# A nanobody against a large polyvalent protein associated domain

The starting design was a nanobody that laid its CDR3 loop along an exposed strand of the target, a large polyvalent protein associated domain-containing protein from Erwiniaceae.

Target sequence: MIQRSQGRQVVSHIRKDLKIEFPGVKFSVKKQSIDSISINWTNGPTEKEVRRIIVKYSSDFVEIKYIFTDRHYSDVMKRKAVEMIIRKFGRYLDGEEITLERFNKGELYHVGQVYFRHGQGVQGEIKATLENMKE

Starting nanobody: QVQLQESGGGLVQAGGSLRLSCAASGSISSFYIVGWYRQAPGKQRELVAHSTSDGSTYYADSVKGRFTISRDNAKNTVYLQMNSLKPEDTAVYYCNASKPVTPIIYTRYWGQGTQVTVSS

The two are predicted to dock like this:
Amino acid sequence: MIQRSQGRQVVSHIRKDLKIEFPGVKFSVKKQSIDSISINWTNGPTEKEVRRIIVKYSSDFVEIKYIFTDRHYSDVMKRKAVEMIIRKFGRYLDGEEITLERFNKGELYHVGQVYFRHGQGVQGEIKATLENMKE
Amino acid sequence: QVQLQESGGGLVQAGGSLRLSCAASGSISSFYIVGWYRQAPGKQRELVAHSTSDGSTYYADSVKGRFTISRDNAKNTVYLQMNSLKPEDTAVYYCNASKPVTPIIYTRYWGQGTQVTVSS
Repeated sequence: MIQRSQGRQVVSHIRKDLKIEFPGVKFSVKKQSIDSISINWTNGPTEKEVRRIIVKYSSDFVEIKYIFTDRHYSDVMKRKAVEMIIRKFGRYLDGEEITLERFNKGELYHVGQVYFRHGQGVQGEIKATLENMKE
Repeated sequence: QVQLQESGGGLVQAGGSLRLSCAASGSISSFYIVGWYRQAPGKQRELVAHSTSDGSTYYADSVKGRFTISRDNAKNTVYLQMNSLKPEDTAVYYCNASKPVTPIIYTRYWGQGTQVTVSS
């Protein structure tokens, strides 16, 4: 009889907890390797909100060394974040148009450098906005 | 807030070499784990290699002896040297960097990917 690994048990428990806490959100919880688990979802709760649910697994398992959280964003949510930035700083900054298409292509790092101390320009600001948005 | 951007992908003949680079727009020294993943058409994204800040490395069995991960904290860059390339190495390669938020829970940051195509 094949013994169930500790990692599969952790995956099952995480799936259950996330379904209870965020019932309308589709989570993908998978073993990524022998010692790691990957948790993926789109929009939904922030990474901080998810971490608060799964933090109880931080110290319970010898076999699992890494639990990764990966939040993805739909074009609708990304467009909302872009529009929030446009509302605050304008559609053009440093002579460059701020658009979703340019954000998706990673073309906005150099834009607005004087306004953003993180060094990532409008690109980084839109990403930070997304990270704090809830759905 | 970290952005990662891959470069160095392209078309190469079997047996050839490529070096992938991943530039970070923040300090890469703050990341405990940096790594490379790949996703071939119709397959799940898989871990290729990672490096921890203490110098430990991991390689998938399919790439051991052929691929080498390295990091240059001064340039905020992660590299993947790929030698003796095979057609089955064809995939989109993604850079990844991770910070711990609790002992074993990590937030991951991903690049947008770079295509590697190995022709026979």

Residues are numbered sequentially along each chain, without an antibody numbering scheme. All structures and outcomes here were computed rather than measured, so every effect on binding is a prediction.

The binder's I104 and Y106 formed backbone hydrogen bonds with the target strand at I67 and T69. On one side, binder I105 nestled against a target helix carrying R51, I54 and V55. On the other, binder Y106 lay over target Y66 and F68. Framework residues near the binder's N terminus reached a separate patch around target Q120 and K127.

## The CDR3 tip and the helix

The first design, V to P at position 101, ranked worse than the start. The binder's valine had rested against target R51, while the proline variant could not be placed reliably on the target. Proline restricts the backbone and may have disturbed the loop's shape.

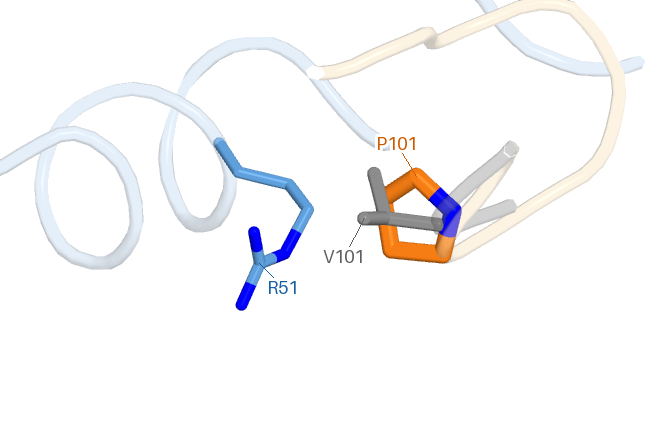
V to P at binder position 101 beside target R51, with the old side chain in gray, the new one in orange and target residues in blue. Each close-up shows one of several predicted models, with close polar atoms joined by dashes; some don't hold up in repeat predictions, and the text doesn't count them.

Replacing T with L at position 102 was predicted to be strongly beneficial. The threonine had made a hydrogen bond to target S58, whereas leucine leaned on target V55. Nearby, binder P103 and I105 gained contact with S58, and binder T107 with target E47, although binder R108 lost its salt bridge to target D70 and its hydrogen bond to target S38. Covering a nonpolar spot on the helix apparently outweighed the lost polar bonds. This design became the running best.

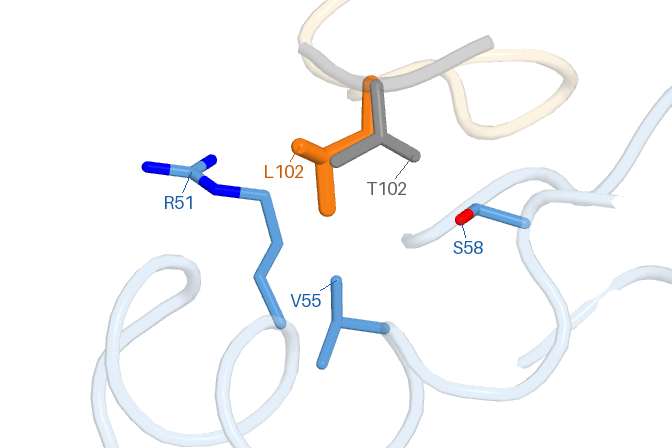
T to L at binder position 102, with target R51, V55 and S58.

## CDR2, away from the contact surface

Y to R at position 58 of the binder ranked better. Neither side chain touched the target consistently, and the only contact change was that binder I104 lost touch with target S58. The contacts do not explain the gain. The new running best carried both L102 and R58.

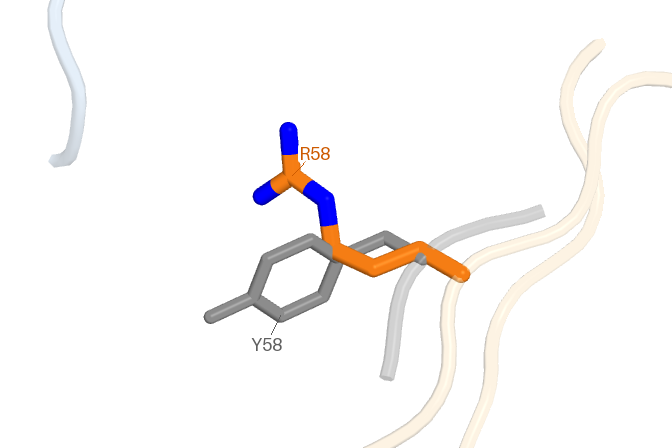
Y to R at binder position 58, with no target residue close enough to be drawn.

## Between the helix and the strand

For I to F at position 105, the predicted effect was strongly negative. In the running best, isoleucine sat among target I54, S58 and I67. Phenylalanine touched these and reached R51 and V55 too, but binder L102 lost contact with target R51, P103 with target S58, and I104 with target F61. The ring may have been too bulky, gaining contacts by displacing its neighbors.

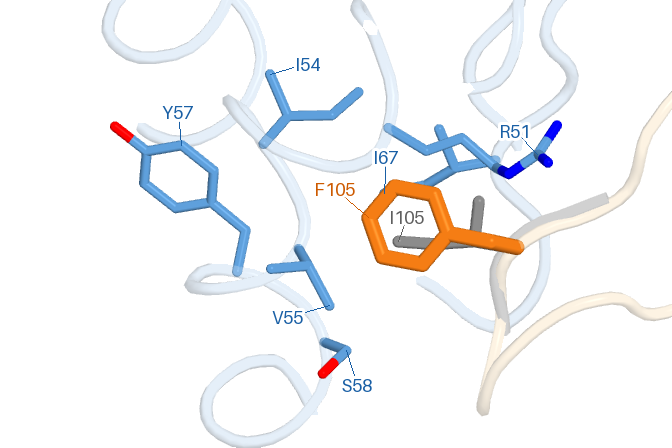
I to F at binder position 105, with target R51, I54, V55, Y57, S58 and I67.

I to V at position 105 was predicted to be neutral. Valine no longer reached target I54 but kept S58 and I67, while binder L102 and I104 picked up contact with S58. A slightly smaller branched, nonpolar side chain seemed sufficient. With no clear gain, the running best kept isoleucine.

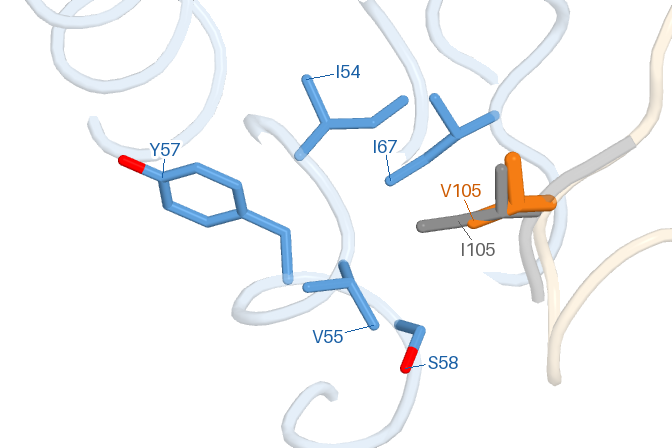
I to V at binder position 105, with target I54, V55, Y57, S58 and I67.

## The helix face and the strand's aromatic face

L to R at position 102 was expected to hurt badly. Leucine in the running best touched target R51 and V55, and so did arginine. The likely difference was chemical, since the replacement put a positive charge next to the positively charged R51 and the nonpolar V55.

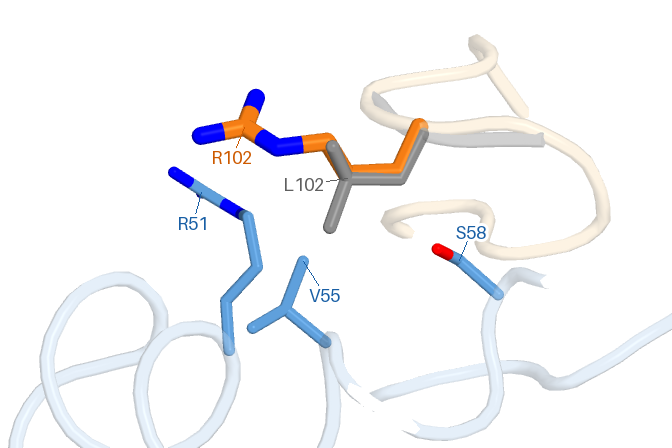
L to R at binder position 102, with target R51, V55 and S58.

The design with Y to S at position 106 ranked far worse. Serine preserved the backbone pairing with target I67 and T69 and still touched F68, but it lost the tyrosine's contact with target Y66. Binder I33 lost Y66 as well, though binder Y32 gained it. Backbone pairing was apparently not enough without a ring covering the target's aromatic surface.

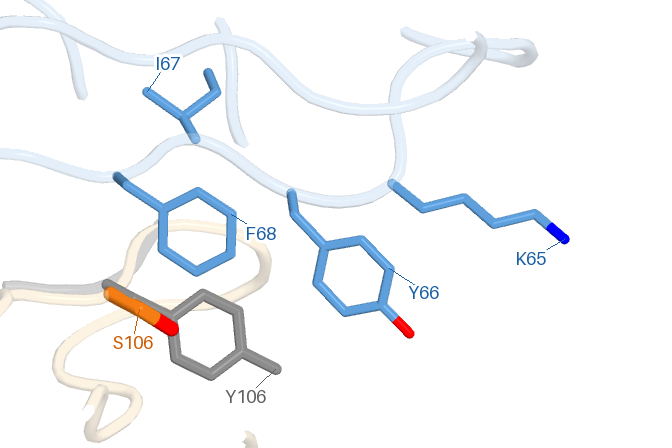
Y to S at binder position 106, with target K65, Y66, I67 and F68.

L to K at position 102 was predicted to be harmful, though less so than arginine. Lysine also kept leucine's contacts with target R51 and V55. A second positive side chain faring poorly supported the inference that this spot preferred an uncharged, nonpolar partner.

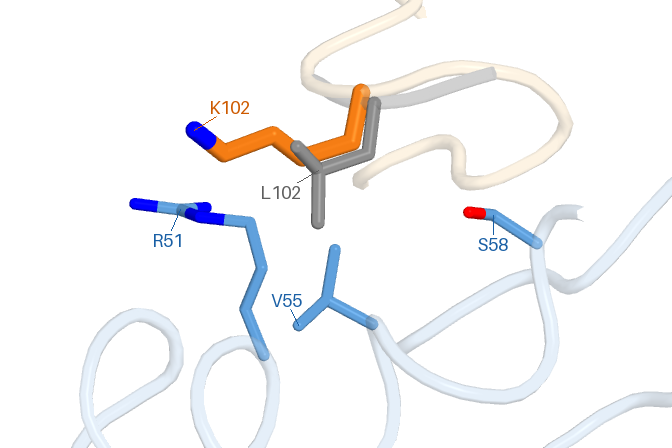
L to K at binder position 102, with target R51, V55 and S58.

Y to E at position 106 was predicted to be strongly deleterious. The variant's placement was too uncertain for its contacts to be read. Removing the ring that lay on target Y66 and F68, and offering a charged carboxylate instead, plausibly made a poor match.

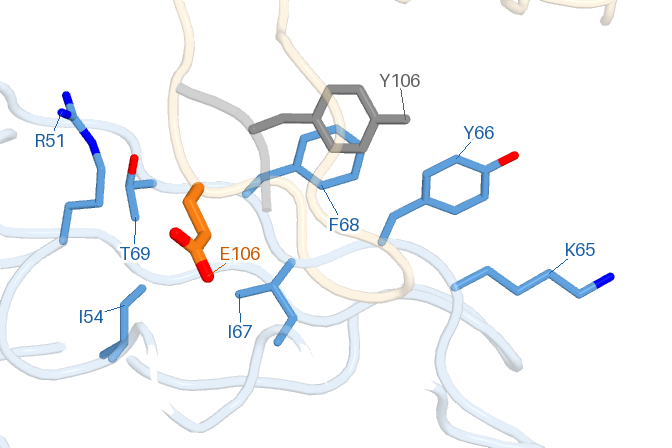
Y to E at binder position 106, laid onto the earlier design's pose, with target R51, I54, K65, Y66, I67, F68 and T69.

## The far end of the paired strand

R to A at position 108 ranked far worse. Arginine had lain against target F68 and D70. Alanine kept the backbone hydrogen bond to target T69 and still touched D70, but lost F68. Because the starting salt bridge was already absent from the running best, the cost more likely came from losing the long side chain's cover over F68.

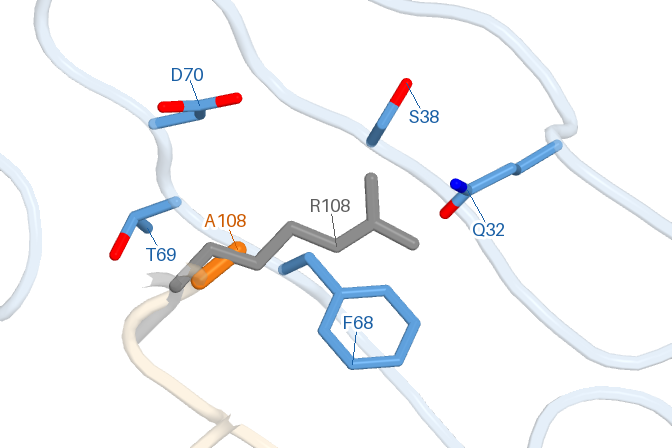
R to A at binder position 108, with target Q32, S38, F68, T69 and D70.

The predicted effect of T to L at position 107 was negative. Both residues touched target E47, but only threonine's side chain could form the hydrogen bond to target T69. The same replacement had helped at position 102, beside a valine. In this more polar setting, the hydroxyl appeared to be worth more than extra nonpolar bulk.

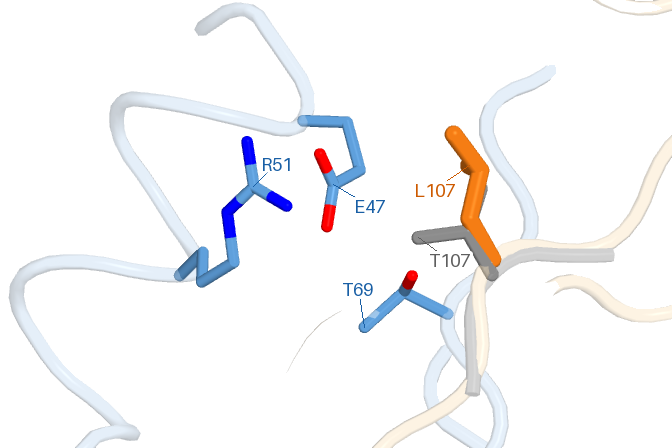
T to L at binder position 107, with target E47, R51 and T69.

## Along the helix

I to S at position 105 was expected to hurt considerably. Where isoleucine had fitted against target I54, S58 and I67, serine only grazed R51 and I67. Taken with the phenylalanine and valine results, this suggested a hollow that needed a medium-sized nonpolar side chain.

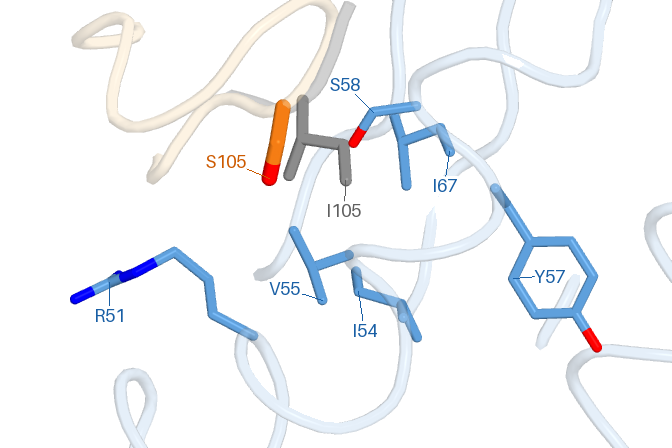
I to S at binder position 105, with target R51, I54, V55, Y57, S58 and I67.

V to W at position 101 was predicted to be harmless, ranking about level with the running best. Tryptophan rested against target R51 as valine had. Around it, binder I105 and T107 gained contact with R51 while L102 lost it, and I105 lost target I67. The position seemed to have room for bulk without rewarding it, so valine stayed.

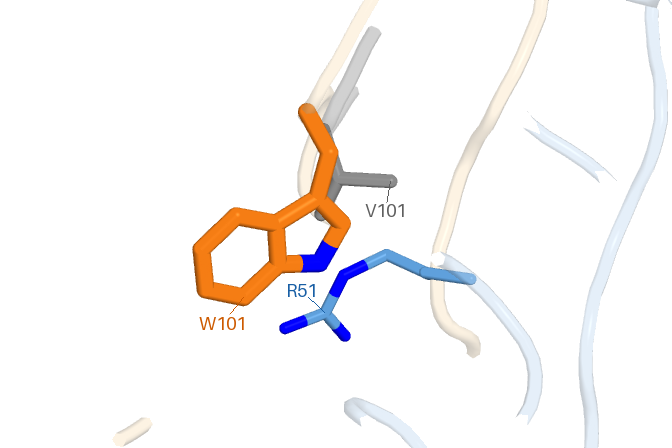
V to W at binder position 101, with target R51.

## The ring over target Y66 and F68

Y to F at position 106 ranked worse, though by less than serine or glutamate had. Phenylalanine kept the contacts with target Y66 and F68 and the backbone bonds to I67 and T69. Elsewhere, binder Y32 gained a hydrogen bond to target Y66, and binder I104 traded target F61 for S58. The ring apparently supplied much of tyrosine's value, but the contacts do not show why the hydroxyl mattered.

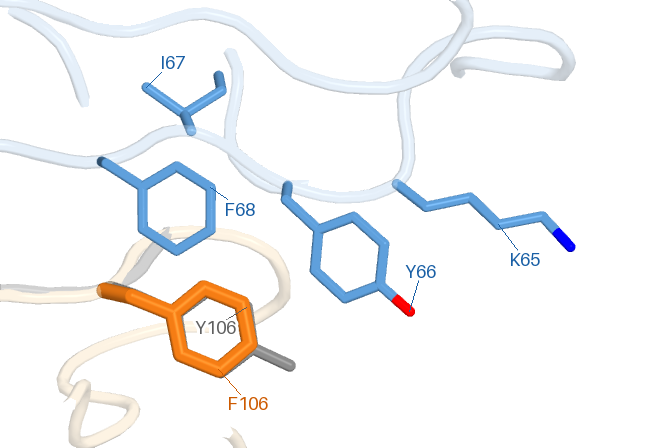
Y to F at binder position 106, with target K65, Y66, I67 and F68.

Y to T at position 106 was predicted to be very harmful. No dependable arrangement of the complex emerged for comparison with the tyrosine's contacts. Threonine generally suits strands and carries a hydroxyl, but like serine and glutamate it lacks a ring, which was probably the main problem.

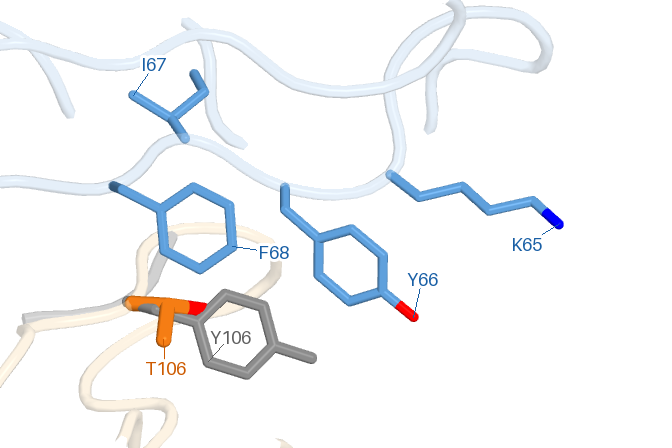
Y to T at binder position 106, with target K65, Y66, I67 and F68.

## The complex as a whole

The best design overall combined T to L at position 102 with Y to R at position 58. It ranked far better than the start, and its predicted interface was moderately confident.

Final nanobody: QVQLQESGGGLVQAGGSLRLSCAASGSISSFYIVGWYRQAPGKQRELVAHSTSDGSTRYADSVKGRFTISRDNAKNTVYLQMNSLKPEDTAVYYCNASKPVLPIIYTRYWGQGTQVTVSS

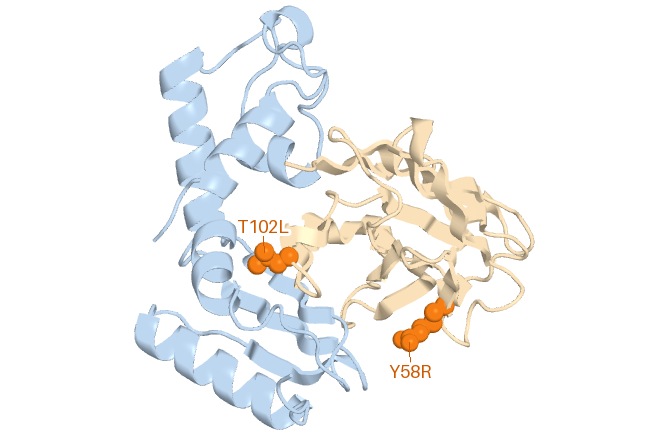
The whole final complex, with the target in pale blue, the binder in pale orange and the side chains that differ from the start as orange spheres.

## What the target wants

The predictions favor a CDR3 that pairs its backbone with target I67 and T69 and covers the surfaces on both sides of that strand. Toward the helix, they favor leucine at binder position 102 against target V55, and isoleucine or valine at 105 against target I67. Over target Y66 and F68, they favor tyrosine at 106, supported by the long arginine at 108. Threonine at 107 supplies a hydrogen bond to target T69. Position 101 accepts valine or tryptophan, and arginine is preferred to tyrosine at binder position 58 for reasons the contacts leave open.

The same predictions argue against proline at 101, positive charge at 102, a bulky ring or a small polar residue at 105, loss of the ring or its hydroxyl at 106, leucine at 107, and trimming 108 to alanine.